# Nanobody variants against Drosophila primo-2

The target is low molecular weight phosphotyrosine protein phosphatase 2 (primo-2) from Drosophila melanogaster.

Target sequence: MGKRSQKSSVLMVCVGNLCRSPIAEAVMRDLVARAGLQGEWHVESAGIEDWHSGHQPDERALNVLARHNIEYNGKARVLAPEDFLEFDYIFAMDLSNLAALRRMAPKGTTAKLLILGNFGLKPDERIIEDPYYDIGEASFEEIYRQCSIACRNFLKQARLKQIM

Starting nanobody, numbered sequentially rather than by an antibody scheme: EVQLVESGGGLVQPGGSLTLSCAASGSTVRIAALAWYRQAPGKKRELVAGITYGGHTKYMDSVKGRFTISRDNAKNSVYLQMNSLRAEDTAVYYCAAHQWSEESGQTDYWGQGTLVTVSS

Computed backbone of the complex, before any changes:
């Protein structure tokens, strides 16, 4: 059966699945583990474009996660139509990602398509910007901060059954 | 090895328009992203605009609405249409190719730059 078990399920999405969505996945998975909820939550990430499938994330993303004591062993994959039926929540990092998700969603989609930064971030910080073209690691550290706040807020709301 | 050749720079009046072009050659695989960066004297190099193979774009805030990046994947070429130019757009503009390789992840290639001067 292609459906997940009885777990709640989250898919983190950005363009290439190399920079933002691996950080978001790793942060969410770490929060779930520290809360003792590994049996209740499933977390993955995926990309909108397929040209890096099978590759490890950007080294800057891995470095930021390592500095925060989070190991990450995932590989890039492309978003598939089945994800829209199998995941409860699919998170976009920015508005262009959300628009792409909406265009890709098949008829009958059951997943909630959301902006990750809408959970707990101030209005001017809700877009988790693409760091790919930036020089250095500062923007990756900022993305880690944004993801930490958003994932924590989302998990709290989800456990209180406040997600619409 | 990827080689990048920019063209289209020059002197233009404020409010004017200019099109920058960059041709990439020597790549055996698709180029994941092509971008324009710029560097004014005494300042650090900064992203102007980037575009992925799939057409996803990013612009720095100060150029959004004025500049348009596009690419021709068959020619491995990237273009920057610059409208409503301002004095602060004066800089050397660099074409960059961002490519993933299995051995190192991201590999960046840079052109030699083309000067854009916006002056009355």
């Amino acid at each position: 059966m292609g459906k997940r078990s009885q777990k709640s399920s989250v898919l983190m999405v950005c363009v290439g699945n190399l920079c933002r969505s691996p950080i978001a996945e790793a942060v969410m998975r770490d929060l779930v583990a520290r809360a003792g909820l590994q049996g209740e939550w499933h977390v993955e990430s995926a990309g909108i474009e397929d040209w890096h499938s099978g590759h490890q994330p950007d080294e800057r993303a891995l470095n930021v996660l390592a500095r925060h004591n989070i190991e990450y062993n995932g590989k890039a994959r492309v978003l598939a139509p089945e994800d829209f039926l199998e995941f409860d929540y699919i998170f976009a990092m920015d508005l262009s990602n959300l628009a792409a998700l909406r265009r890709m969603a098949p008829k009958g989609t059951t997943a909630k398509l959301l902006i990750l930064g809408n959970f707990g971030l101030k209005p001017d910080e809700r877009i988790i910007e693409d760091p790919y073209y930036d020089i250095g690691e500062a923007s990756f550290e900022e993305i880690y901060r944004q993801c930490s706040i958003a994932c924590r807020n989302f998990l709290k709301q989800a456990r209180l059954k406040q997600i619409m | 090895e990827v080689q990048l050749v920019e063209s289209g720079g020059g002197l233009v009046q404020p409010g004017g328009s200019l099109t920058l072009s960059c041709a990439a050659s020597g790549s055996t695989v698709r180029i994941a992203a092509l971008a324009w960066y710029r560097q004014a004297p005494g300042k650090k190099r900064e992203l102007v605009a980037g575009i992925t193979y799939g057409g996803h774009t990013k612009y720095m805030d100060s150029v959004k609405g004025r500049f348009t990046i596009s690419r021709d994947n068959a020619k491995n070429s990237v273009y920057l249409q610059m409208n409503s130019l301002r004095a602060e757009d004066t800089a050397v503009y660099y074409c960059a190719a961002h490519q993933w390789s299995e051995e190192s992840g991201q590999t960046d290639y840079w052109g030699q730059g083309t000067l854009v001067t916006v002056s009355s």

All structures and binding outcomes here are computer predictions, not measurements.

## K58→W

What happens when tryptophan replaces the lysine at position 58, in the binder's CDR2?

Result: K58→W is predicted to bind far more weakly, so the starting design remains the parent sequence. K58 hydrogen-bonds to the backbone of target D130 and lies against target Y133. With tryptophan, no reliable binding arrangement emerges. A bulky, rigid ring probably cannot reproduce the reach of lysine's slender chain and polar tip.

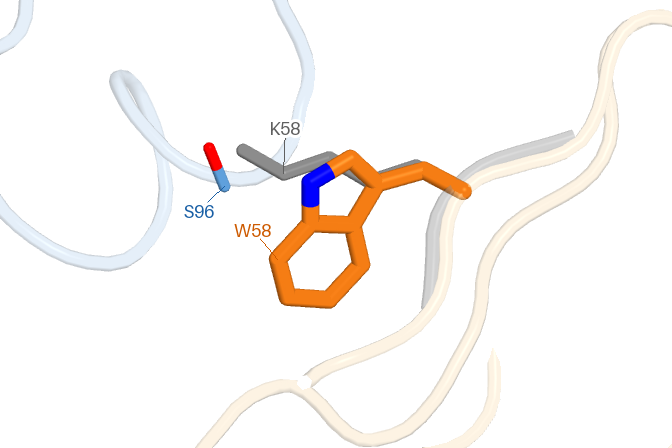
K58→W near target S96, with the old binder overlaid on the new pose, the old side chain gray, the new one orange and the target blue. In every panel, a dashed line is a polar contact in that particular model; a bond that most other predictions lack is treated as absent in the text.

## Q99→N

Does shortening this CDR3 amide by one carbon matter?

Result: Q99→N is predicted to bind slightly more weakly and is dropped. Neither residue keeps a steady contact with the target. Among shifts elsewhere, the backbone of binder I51 loses its hydrogen bond to target Y133, and binder D61 approaches the like-charged target E129. Any cost therefore seems indirect.

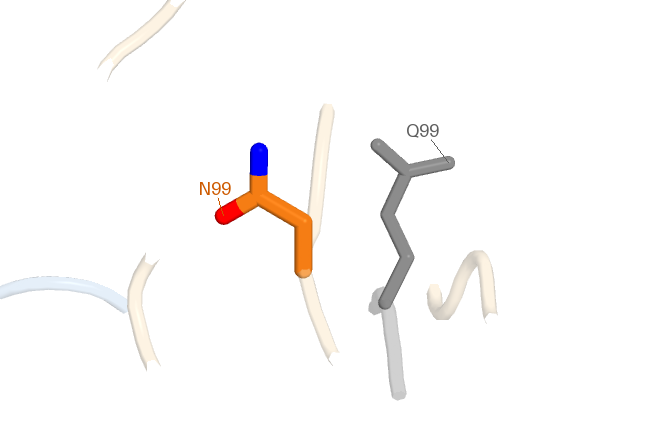
Q99→N, with no target residue near enough to draw.

## Q99→T

How does threonine fare at the same position?

Result: With Q99→T, the nanobody is predicted to bind more tightly, and this becomes the parent sequence. The contacts do not explain why: T99 has no steady target partner, while binder T52 and Q106 lose their packing against target W51 and Y132, respectively. Threonine's branched side chain may favor a useful CDR3 shape.

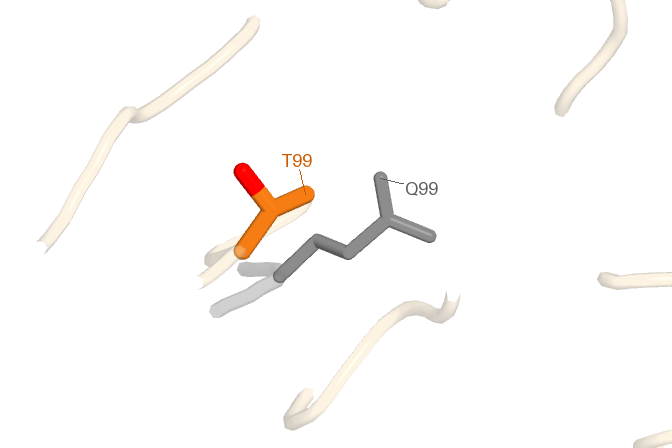
Q99→T, with no target residue within drawing distance.

## W100→I + Q106→D

What follows from putting a smaller hydrophobic residue and an acid into CDR3?

Result: W100→I + Q106→D is predicted to bind much more weakly than the parent sequence and is discarded. Binder W100 rests on target H55, and I100 keeps that contact while adding target W51 and H52. Binder Q106 only grazes target D58 and Y132, whereas D106 puts a negative charge beside that aspartate. Repulsion is a plausible cause, although the two changes are not separated.

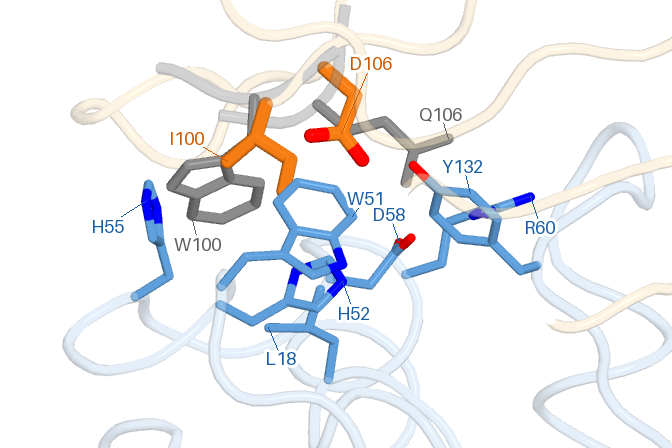
W100→I + Q106→D among target residues including W51, H52, H55, D58 and Y132.

## R30→W + E103→Y

Suppose aromatic rings replace two charged residues, one in CDR1 and one in CDR3. How does binding respond?

Result: Predicted binding is far weaker with R30→W + E103→Y, and neither change is kept. In the parent sequence, R30 leans on target W51 and E103 has no lasting target contact. The variant cannot be placed on the target with confidence, leaving it unclear which change is responsible.

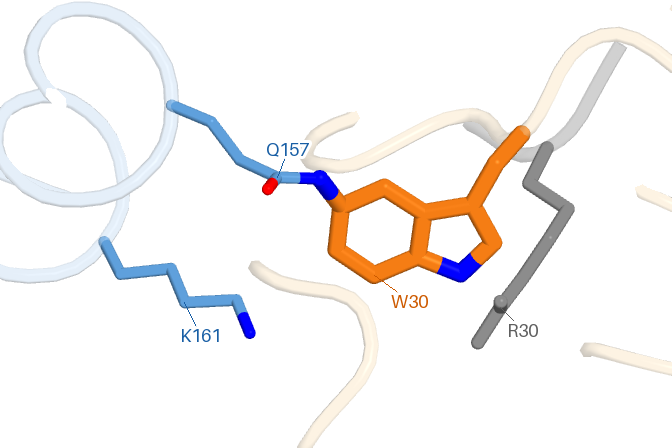
R30→W with target Q157 and K161, the old binder superimposed on the new pose.

## Y53→G + E103→S

What is the effect of removing a CDR2 ring while placing serine in CDR3?

Result: Y53→G + E103→S is predicted to bind more weakly, so the parent sequence stands. Binder Y53 packs against target W51, but glycine only brushes target E49 and W51. Binder A32 also loses its contact with that tryptophan, and position 103 still has no steady partner. New salt bridges, from binder R30 to target D50 and binder K58 to target D134, may be too little to offset the lost packing.

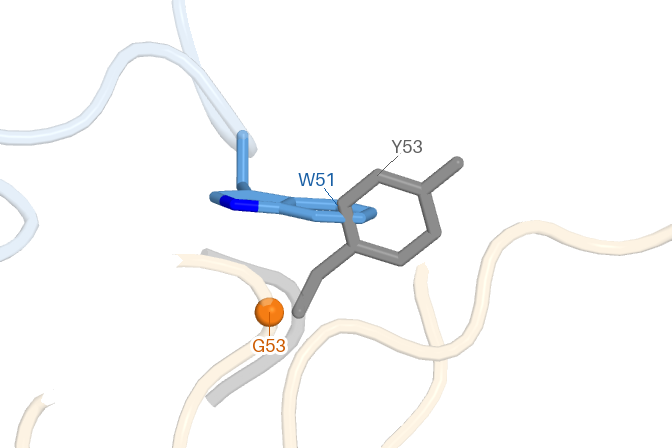
Y53→G beside target W51.

## A32→Y + E103→P

How does a tyrosine in CDR1 perform alongside a proline in CDR3?

Result: A32→Y + E103→P is predicted to bind more tightly, and both changes enter the parent sequence. Binder A32 touches only target W51. Y32 spreads across target E49, W51, H52 and Y132 and hydrogen-bonds to the glutamate, so a ring with a hydroxyl appears to suit this aromatic and polar patch. Binder position 103 makes no steady contact before or after, but proline could stiffen the loop, and the credit belongs to the pair.

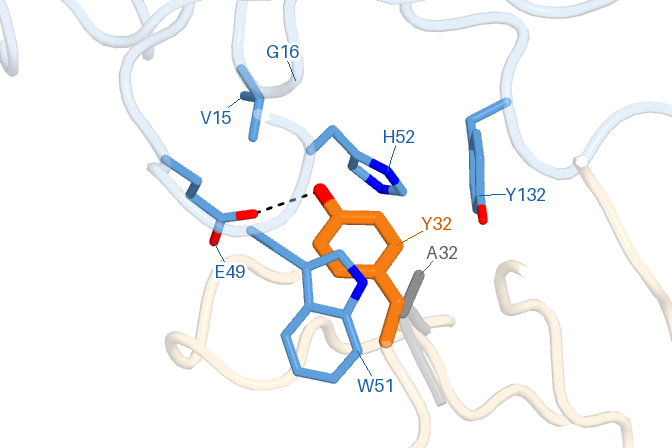
A32→Y with target V15, G16, E49, W51, H52 and Y132.

## I31→F + Q106→S

What comes of enlarging a CDR1 side chain and shortening one in CDR3?

Result: The variant with I31→F + Q106→S is predicted to bind far more weakly and is set aside. In the parent sequence, I31 skims target W51 and Q106 now hydrogen-bonds to target Y132. The variant yields no trustworthy complex. Serine may be too short for that bond, or phenylalanine may disturb CDR1.

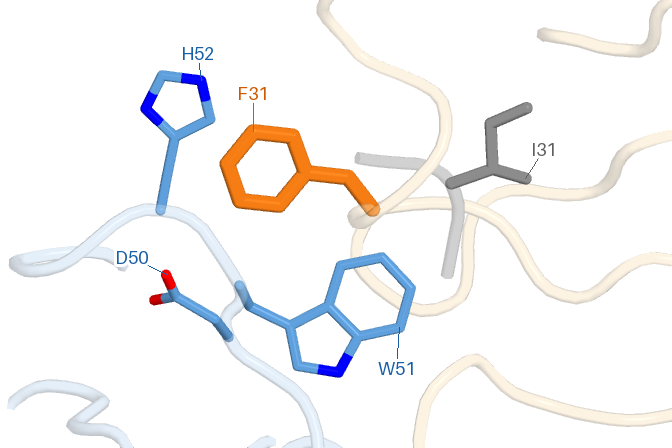
I31→F near target D50, W51 and H52, with the old binder laid over the new pose.

## H98→N

How does asparagine compare with histidine at this CDR3 position?

Result: H98→N sharply weakens predicted binding, so histidine stays. Binder H98 sits against both Y132 and Y133 of the target, and the variant has no dependable pose. Asparagine can mimic some of histidine's hydrogen bonding, which suggests that the missing feature is the ring's packing surface.

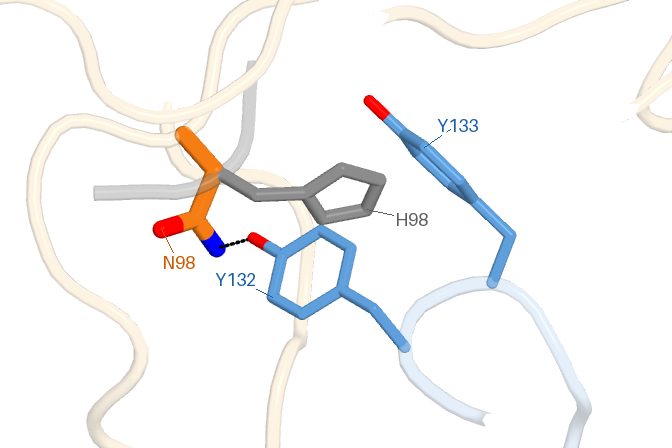
H98→N next to target Y132 and Y133.

## K58→N

What if CDR2 position 58 carries a short, neutral amide?

Result: K58→N is predicted to bind more weakly and is not carried forward. N58 still touches target Y133 but lacks lysine's hydrogen bond to the backbone of target D130. Taken with K58→W, this suggests that the site favors a long, flexible hydrogen-bond donor.

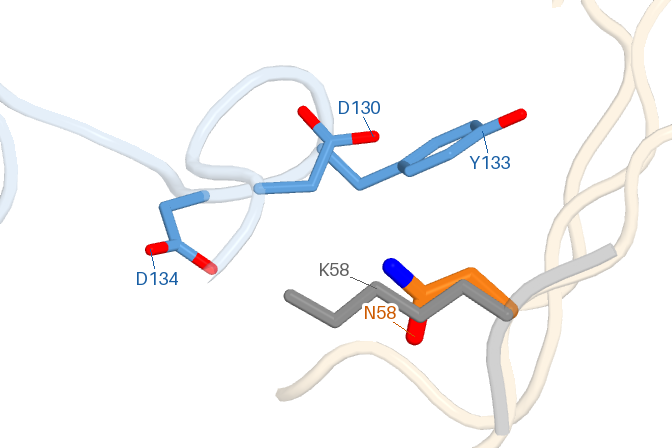
K58→N with target D130, Y133 and D134.

## H56→R + Q106→R

What do two arginines, one in CDR2 and one in CDR3, do to binding?

Result: H56→R + Q106→R is predicted to bind slightly more tightly and becomes the parent sequence. Binder H56 contacts target V15 and hydrogen-bonds to target E49; R56 trades these for a salt bridge to that glutamate. Binder Q106 hydrogen-bonds to target Y132, while R106 packs against that tyrosine, bonds to its backbone and forms a salt bridge with target D58.

Both arginines meet acids, and neither can be credited alone. The gain may be small because binder R106 also nears the positive target R60, and binder T52 loses its hold on target E49.

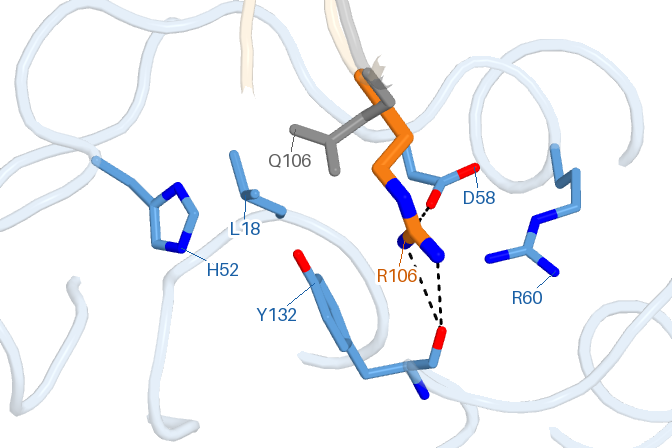
Q106→R among target L18, H52, D58, R60 and Y132.

## G50→M

What happens when this CDR2 glycine gains a long hydrophobic side chain?

Result: With G50→M, the binder is predicted to bind much more weakly, and glycine is retained. G50 makes only glancing contact with target Y133, and the variant finds no convincing fit. Methionine probably intrudes on the space that the target tyrosine occupies.

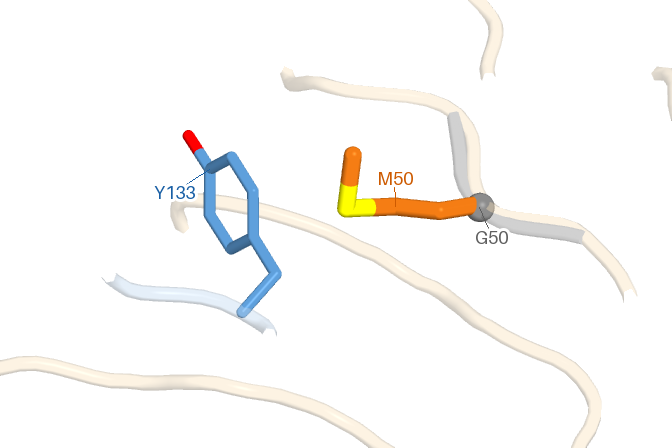
G50→M and target Y133, with the old binder overlaid on the new pose.

## W100→N

How does a small polar residue compare with the CDR3 tryptophan?

Result: W100→N leaves predicted binding about the same, and the parent sequence is unchanged. Both residues lie against target H55. N100 adds hydrogen bonds to target W51 and H52, and nearby CDR3 residues gain others to target H55, Q56 and Y132. These may compensate for the lost ring without offering a net advantage.

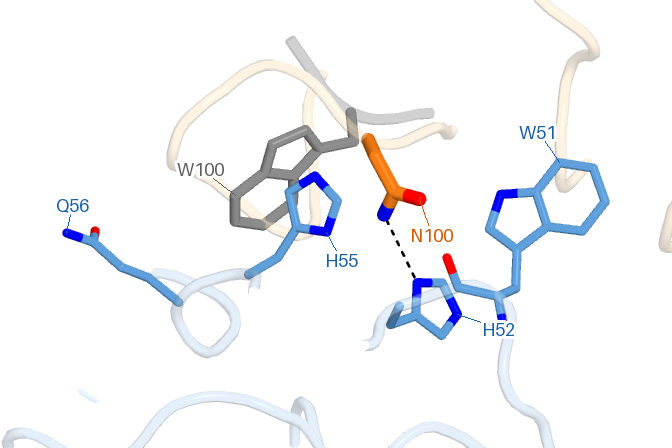
W100→N with target W51, H52, H55 and Q56.

## Y32→R + S104→T

What is the effect of arginine in CDR1 combined with threonine in CDR3?

Result: Y32→R + S104→T is predicted to bind more weakly and is not adopted. Binder R32 forms a salt bridge with target E49 and a hydrogen bond to target H52, but loses tyrosine's packing against target E49 and Y132. Binder S104 scarcely reaches target Q56, whereas T104 bonds to it through the backbone. Broad aromatic packing may be worth more here than an added charge pair, though the threonine could also contribute to the loss.

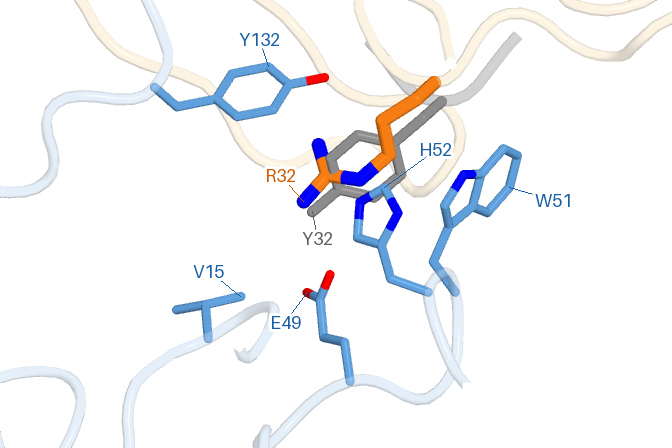
Y32→R with target V15, E49, W51, H52 and Y132.

## Q99→T + A32→Y + E103→P + H56→R + Q106→R

The best design overall carries these five changes. It is predicted to bind far more tightly than the start, with a confidently modelled interface.

Final sequence: EVQLVESGGGLVQPGGSLTLSCAASGSTVRIYALAWYRQAPGKKRELVAGITYGGRTKYMDSVKGRFTISRDNAKNSVYLQMNSLRAEDTAVYYCAAHTWSEPSGRTDYWGQGTLVTVSS

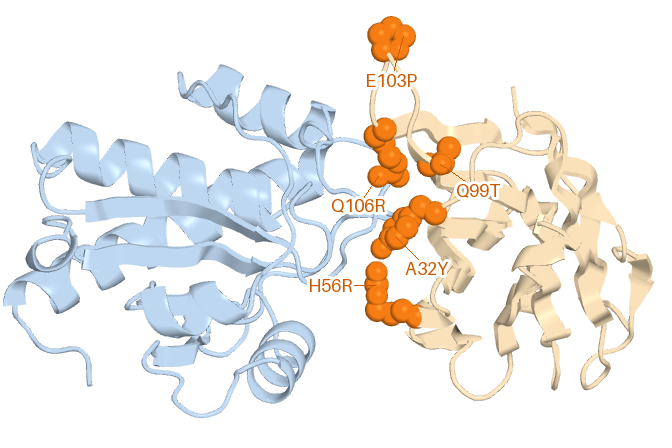
The final complex, with the target pale blue, the binder pale orange and side chains that differ from the start as orange spheres.

## What this target wants from a binder

The predictions favor a close fit around target Y133, supplied by binder A33, A35, L47, K58 and H98, with hydrogen bonds from binder Y37 and the I51 backbone. Here they prefer glycine at binder position 50, histidine's ring at 98, and a lysine at 58 that reaches the backbone of target D130.

They also favor aromatics near target W51, namely binder Y32 and Y53, and arginines at binder positions 56 and 106 facing target E49 and D58. These preferences all come from paired changes. Binder T99 is favored without a steady target contact, P103 accompanies Y32, and position 100 accepts either tryptophan or asparagine.

The predictions argue against bulk at binder position 50 and against giving up K58 or H98. Less certainly, they disfavor an acid facing target D58, large rings at binder positions 30 and 31, and trading aromatic packing for salt bridges.